# Designing a minibinder against a bacterial DUF86 domain-containing protein

Target sequence: MTRAVPLLLGELLEATDLIAQYTAELNFDDFAANIEKQDAVVRRLAVIGEAVKGLPEPFRAQYPEVPWRSIAGARDILVHEYFRVDLELAWEMVQTELPELARQVRRIMTAEGLASGGAL

Starting binder sequence: MSEEVEEEIFEVLQELIRAEAALRKKLGLGFAGWPERYIRMRELYRRLLELAEAGDLEAFERLAEEVRRRARARRRAAAAR

In silico complex, binder last:
Amino acid sequence: MTRAVPLLLGELLEATDLIAQYTAELNFDDFAANIEKQDAVVRRLAVIGEAVKGLPEPFRAQYPEVPWRSIAGARDILVHEYFRVDLELAWEMVQTELPELARQVRRIMTAEGLASGGAL
Amino acid sequence: MSEEVEEEIFEVLQELIRAEAALRKKLGLGFAGWPERYIRMRELYRRLLELAEAGDLEAFERLAEEVRRRARARRRAAAAR
Repeated sequence: MTRAVPLLLGELLEATDLIAQYTAELNFDDFAANIEKQDAVVRRLAVIGEAVKGLPEPFRAQYPEVPWRSIAGARDILVHEYFRVDLELAWEMVQTELPELARQVRRIMTAEGLASGGAL
Repeated sequence: MSEEVEEEIFEVLQELIRAEAALRKKLGLGFAGWPERYIRMRELYRRLLELAEAGDLEAFERLAEEVRRRARARRRAAAAR
């Protein structure tokens, strides 16, 4: 169980990095016109949600400032059809909420003595 | 449904979505309440679409103006000090 936390945080960070990479140099109109990018982003959000669900409850309780439930819930609702309003919300998540989540997770890894992506 | 109507609905909601995003960023909310926010925006879209499809222009404009009012309030709150 303790060994799972570094792996899950690493998977979460990797997914946020991939989303940033997939959407680099796009604007919203580019994203809204590109079903492949949309699907890729949603797939990585699913990875993030599953990583959060896999974290032990005691660990999540140590960091109550992270809205773990909301992060997991975002994955659960984005598996349906994409109206354009859905894409606007997903885009705002990509541009704002995910970078903040990545910063929070990096701070947690430092506080726990874990290297980013490291097995140490 | 004409593309013009759908674009108008989207522009109205986009204004609210972006105003809320600015306020949420100022408040450092991250993902807090994001699923509930998504559900609310989807319901507003559906209601505006239903009113437009029914031809109820007065109800459509009342709801659109309410959405714009919410957006302005969020922008003011986001801009405060």

All structures and outcomes described here were computed, and none was measured in an experiment.

## Round 1: Gln14Met and Phe31Ile

Replacing Gln14 with methionine and Phe31 with isoleucine made the binder underperform badly in silico, so the starting design remained the running best. Gln14, on the binder's first helix, had hydrogen-bonded to the target's Glu88. Phe31, in the following loop, had nestled among the target's Ile71, Ala74, Met93, Glu97, Leu98 and Leu101, with a backbone hydrogen bond to Ser70. The variant could not be placed reliably, and this round alone could not apportion the blame.

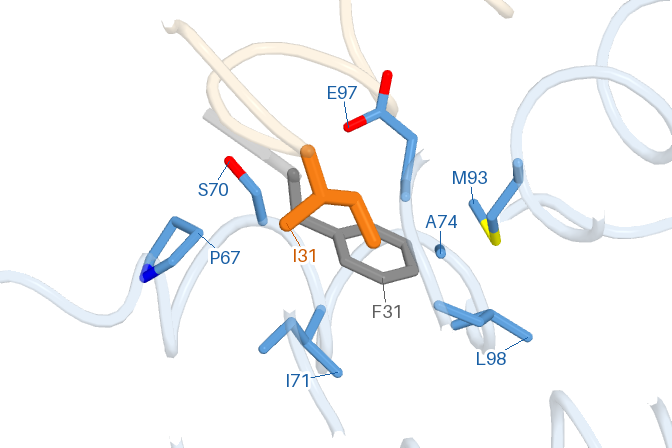
Phe31Ile near the target's Ile71, Met93 and Leu98, with the old side chain gray, the new one orange and target residues blue. These views use one predicted model apiece and draw its polar contacts as dashes; a bond that most other predictions lack is treated as absent in the text.

## Round 2: Phe31Ile

Alone, Phe31Ile weakened predicted binding and was dropped. Isoleucine touched the target's Pro67, Ile71 and Met93 but lost Leu98, Leu101 and the bond to Ser70, among other contacts. A short, branched side chain probably cannot fill this largely hydrophobic pocket as a ring does. The loss was milder than in round 1, suggesting that Gln14Met had added to the damage.

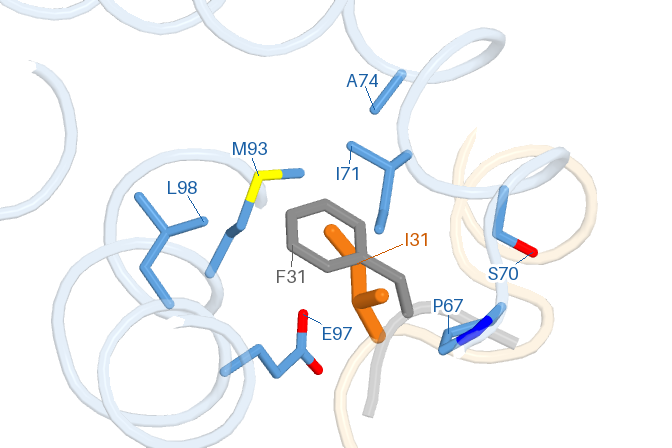
Phe31Ile with the target's Pro67, Ser70, Ile71, Met93 and Leu98.

## Round 3: Arg37Lys

Arg37Lys, on the second helix, increased predicted affinity and gave a new running best. Arginine had formed a salt bridge with the target's Glu97, whereas lysine bridged both Glu92 and Glu97. Its flexible chain apparently placed the positive charge where both acids could share it.

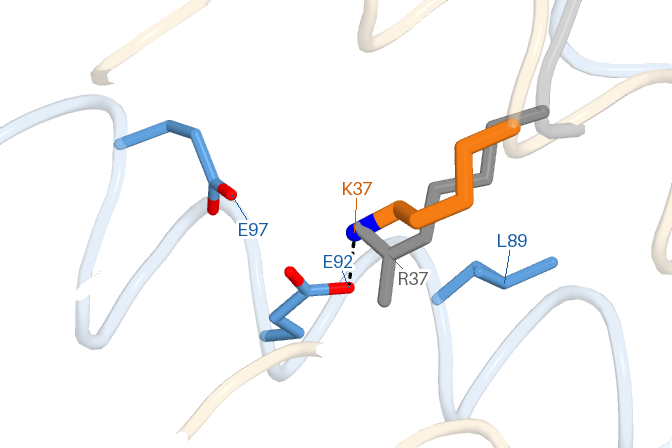
Arg37Lys beside the target's Leu89, Glu92 and Glu97.

## Round 4: Leu49Arg

Leu49Arg, farther along the second helix, was predicted to be helpful and was carried forward. Neither side chain made lasting contact with the target, so the contacts did not explain the gain.

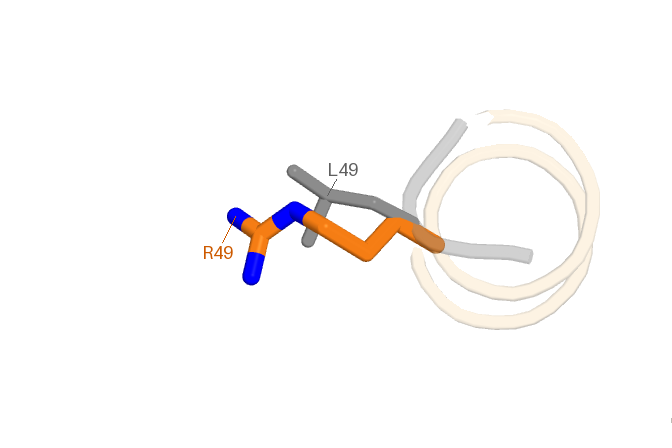
Leu49Arg, with no target residue near enough to draw.

## Round 5: Phe10Gln and Gly28Leu

With Phe10Gln and Gly28Leu, predicted binding was much weaker, and the pair was discarded. No trustworthy complex emerged. The binder's Phe10, on the first helix, had rested against the target's Phe28, Arg84, Val85 and Glu88, a surface that polar glutamine would probably cover poorly. The binder's Gly28 had no regular partner, but leucine may have restricted its loop. Either replacement could have been responsible.

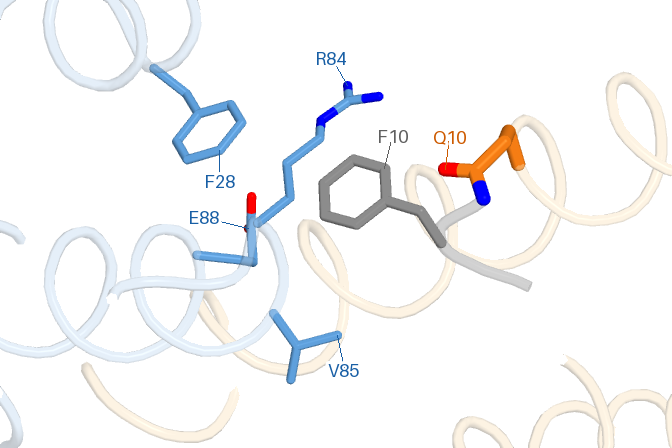
Phe10Gln laid onto the earlier design's pose, near the target's Phe28, Arg84, Val85 and Glu88.

## Round 6: Lys25Asp and Ala32Lys

Lys25Asp with Ala32Lys was predicted to be very harmful and was not kept. Lys25, on the first helix, had leaned on the target's Thr96, and Ala32, in the loop, on the target's Pro67. The variant's position on the target was uncertain. Aspartate may have been repelled by this acidic face, or lysine may have been too large for alanine's place.

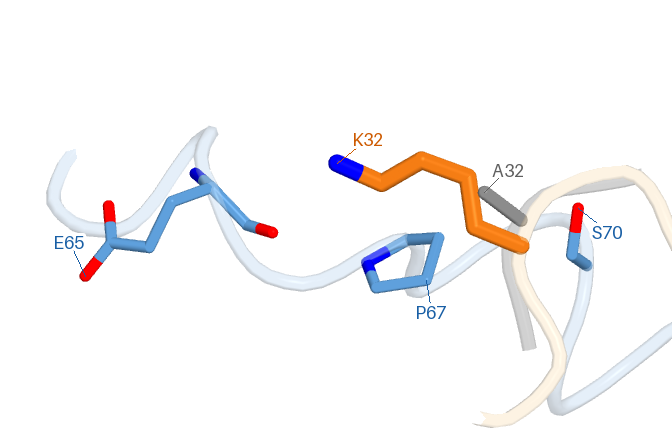
Ala32Lys laid onto the earlier design's pose, near the target's Glu65, Pro67 and Ser70.

## Round 7: Pro35Ile

Pro35Ile, near the start of the second helix, sharply decreased predicted affinity and was rejected. Isoleucine kept proline's contacts with the target's Ser70 and Gly73 and added Ala74 and Ile77. Meanwhile, the binder's Phe31 lost the target's Ala74 and picked up Pro67. The added bulk may have nudged the ring within its pocket, costing more than the new contacts returned.

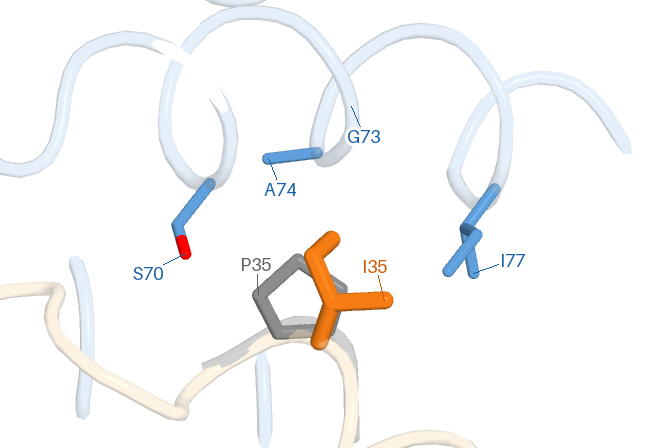
Pro35Ile against the target's Ser70, Gly73, Ala74 and Ile77.

## Round 8: Gln14His

Gln14His underperformed the running best in silico, so glutamine stayed. Histidine preserved the hydrogen bond to the target's Glu88, but the binder's Arg18 lost its salt bridge to that acid, and Phe10 lost contact with the target's Val85. The rigid ring seemed to accommodate its neighbours less well than glutamine did.

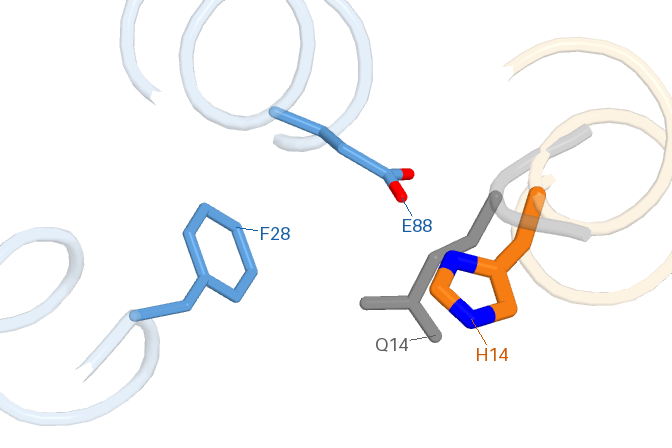
Gln14His with the target's Phe28 and Glu88.

## Round 9: Arg24Thr

Predicted binding was weaker with Arg24Thr, on the first helix, and it was set aside. Arginine had formed a salt bridge with the target's Glu97, while short, neutral threonine only grazed Glu92 and Glu97. The binder's Trp34 and Tyr38 gained hydrogen bonds, but Ala32, Trp34 and Pro35 each lost some packing. Reach and positive charge both probably mattered here.

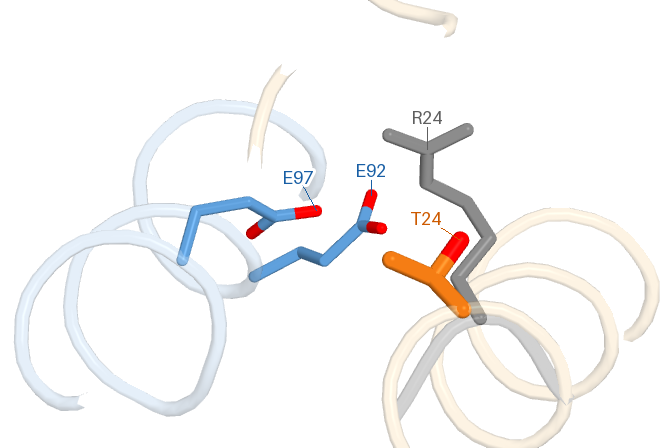
Arg24Thr facing the target's Glu92 and Glu97.

## Round 10: Lys25Ala and Ala32Leu

Lys25Ala and Ala32Leu together greatly decreased predicted affinity, leaving the running best unchanged. Alanine no longer reached the target's Thr96, and leucine merely brushed the target's Pro67 and Ser70. The binder's Tyr45 also lost the target's Phe83. As in round 6, Lys25 was removed while position 32 was enlarged, so the two effects could not be separated.

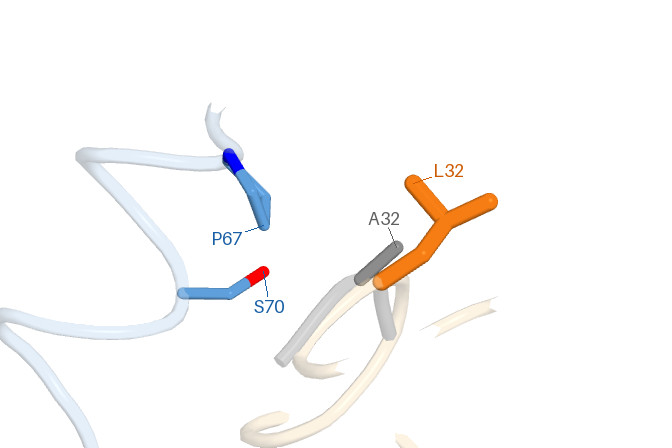
Ala32Leu beside the target's Pro67 and Ser70.

## Round 11: Pro35Asp and Tyr38Lys

The second-helix pair Pro35Asp and Tyr38Lys outperformed the running best in silico and took its place. Aspartate hydrogen-bonded to the target's Ser70, while the binder's Phe31 gave up its backbone bond to that residue. Tyrosine had contacted the target's Ile77, Leu78 and Leu89 and hydrogen-bonded to Asp86, but lysine retained only Ile77. Aspartate suits the first turn of a helix, and lysine may have suited the acidic surroundings, though neither could be credited alone.

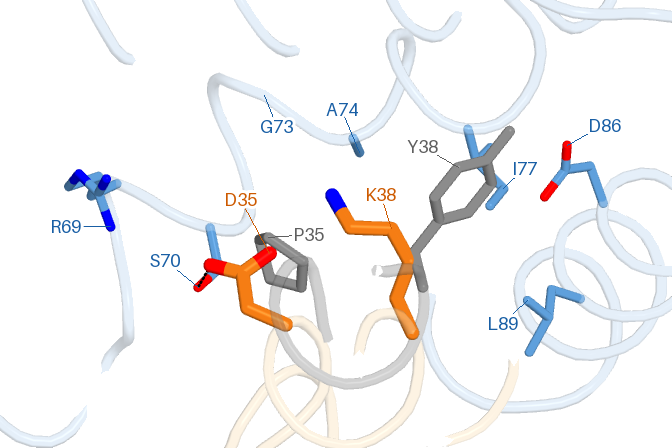
Pro35Asp and Tyr38Lys with the target's Ser70, Ile77, Asp86 and Leu89.

## Round 12: Asp35Pro

Asp35Pro, which restored proline while keeping Lys38, was predicted to be strongly harmful, and aspartate was retained. Proline still touched the target's Ser70 but could not hydrogen-bond to its side chain. The binder's Lys38 gained contacts with the target's Asp76 backbone and Leu89, without making up the loss. Alongside Lys38, aspartate was clearly preferred, plausibly for its bond to Ser70.

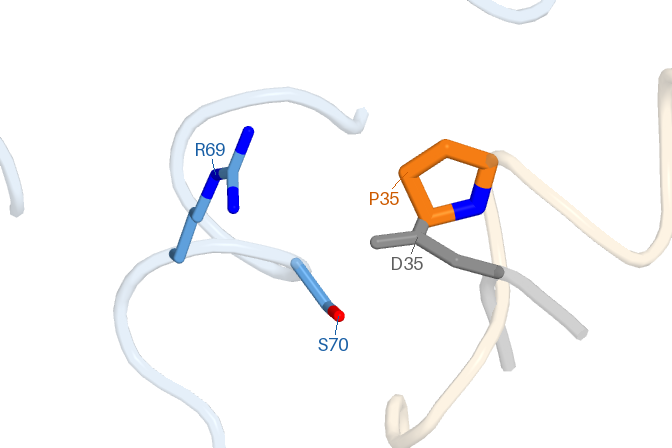
Asp35Pro near the target's Arg69 and Ser70.

## Round 13: Gly28Ala and Leu29Phe

The loop replacements Gly28Ala and Leu29Phe left predicted binding far weaker and were abandoned. Both original residues had only skimmed the target's Glu100. Phenylalanine now reached the target's Gln104, and the binder's Lys38 and Arg42 gained contacts. However, Phe10 lost the target's Phe28 and Glu88, and Arg18 lost its bridge to Glu88. The altered loop may have shifted the first helix, though which replacement mattered was unclear.

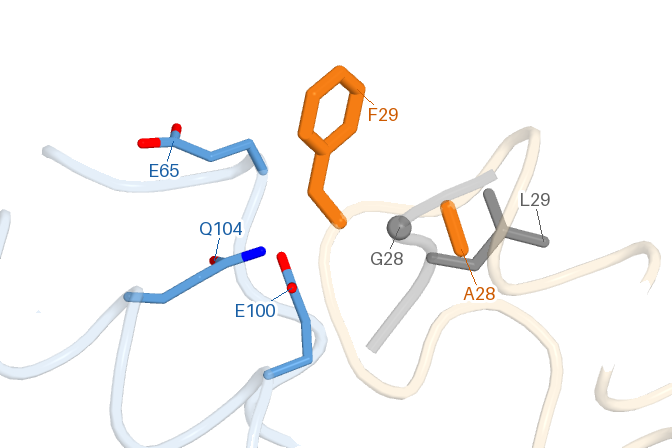
Gly28Ala and Leu29Phe with the target's Glu65, Glu100 and Gln104.

## Round 14: Met41Gln

Predicted affinity fell steeply with Met41Gln, on the second helix, so methionine stayed. It had lain against the target's Leu89, and without it the modelling found no dependable binding arrangement. Glutamine is similar in size, so its polarity was the likelier problem at this hydrophobic contact.

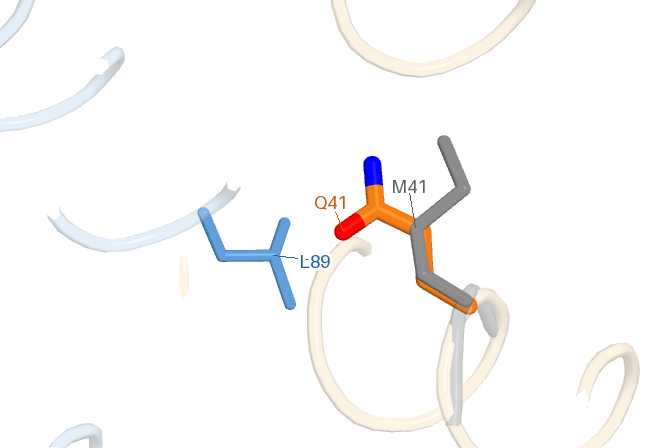
Met41Gln laid onto the earlier design's pose, beside the target's Leu89.

## Round 15: Arg18Val

Arg18Val underperformed by a wide margin in silico and was not adopted. From the first helix, arginine had formed salt bridges with the target's Glu88 and Glu92. Valine has neither the charge nor the length for this and is less comfortable in a helix, which may explain why no convincing complex was predicted.

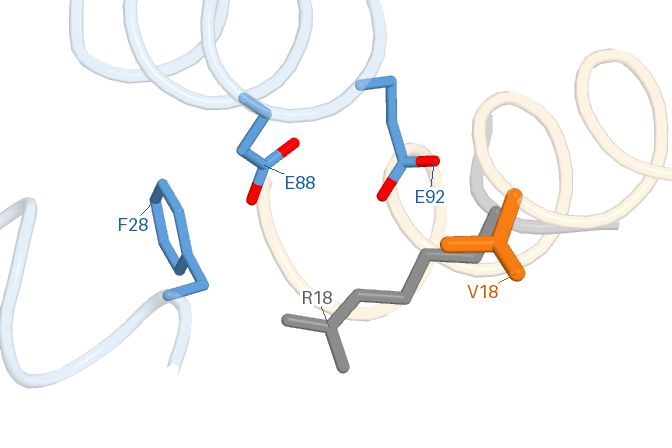
Arg18Val near the target's Phe28, Glu88 and Glu92.

## Round 16: Lys38Tyr

Lys38Tyr, which restored tyrosine while keeping Asp35, made predicted binding much weaker, and lysine was retained. Tyrosine touched the target's Ile77 and Leu89 and hydrogen-bonded to Asp86 and the Ile77 backbone, so its own contacts did not explain the loss. Taken with round 12, this suggested that Asp35 and Lys38 depended on each other, since undoing either was very costly.

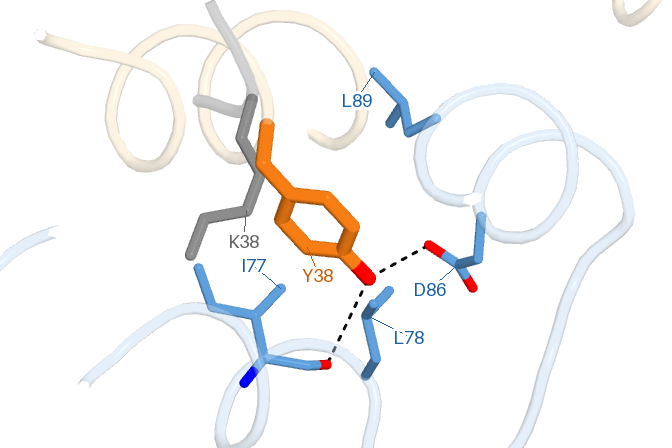
Lys38Tyr among the target's Ile77, Leu78, Asp86 and Leu89.

## Round 17: Ile39Thr and Arg74Leu

Ile39Thr on the second helix and Arg74Leu on the third increased predicted affinity, and both entered the running best. Neither position had a persistent target contact before or after. Contacts with the target's Glu92 were rearranged: the binder's Arg24, Trp34 and Lys37 gained them, while Ile17 and Arg18 lost theirs. The benefit was presumably indirect and could not be assigned to either replacement.

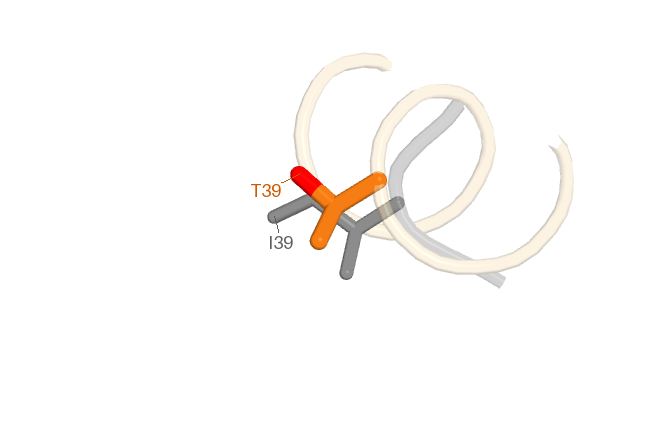
Ile39Thr, with no target residue within drawing range.

## Round 18: Trp34Lys

Trp34Lys, at the start of the second helix, was predicted to be severely harmful and was discarded. Tryptophan had spread across the target's Leu89, Glu92, Met93 and Glu97, and the lysine variant could not be positioned with confidence. Even beside these acids, a positive charge apparently could not substitute for the broad aromatic surface.

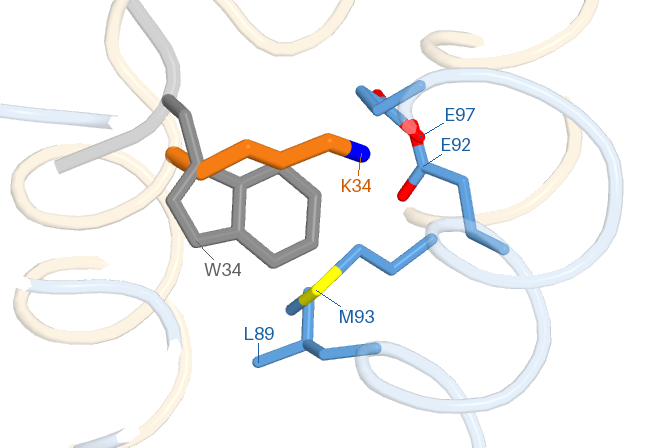
Trp34Lys laid onto the earlier design's pose, near the target's Leu89, Glu92, Met93 and Glu97.

## The final design and what the target wants

The best design came from round 17 and carried Pro35Asp, Arg37Lys, Tyr38Lys, Ile39Thr, Leu49Arg and Arg74Leu. It far outperformed the starting design in silico, with a confidently predicted interface.

Final binder sequence: MSEEVEEEIFEVLQELIRAEAALRKKLGLGFAGWDEKKTRMRELYRRLRELAEAGDLEAFERLAEEVRRRARALRRAAAAR

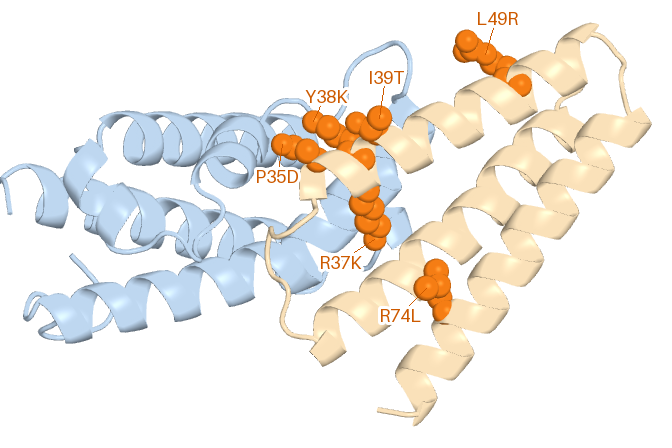
The whole final complex, with the target pale blue, the binder pale orange and side chains that differ from the start as orange spheres.

The predictions favored large nonpolar anchors on the binder: Phe31 in the pocket lined by the target's Ile71, Met93, Leu98 and Leu101, Trp34 across Leu89 and Met93, and Met41 against Leu89. The binder's Phe10 probably belonged with them, although it was never replaced alone.

Around these anchors, the predictions favored long, positive side chains facing the target's acids. In the final model, the binder's Arg18 paired with Glu88, Arg24 with Glu92 and Glu97, Lys37 with Glu92, and Lys38 with Asp76. The binder's Arg42, which was never varied, bridged Asp76 and Asp86. Hydrogen bonds came from the binder's Gln14 to the target's Glu88 and from Asp35 to Ser70, with Asp35 and Lys38 best kept as a pair.

The predictions argued against shrinking the anchors or making them polar, trading Arg18 or Arg24 for short neutral residues, and putting isoleucine at binder position 35. Enlarging the loop residues at 28, 29 and 32 was also disfavored, though only in paired replacements. Extra contacts at a replaced position did not guarantee stronger predicted binding, particularly when neighbouring anchors or salt bridges were disturbed.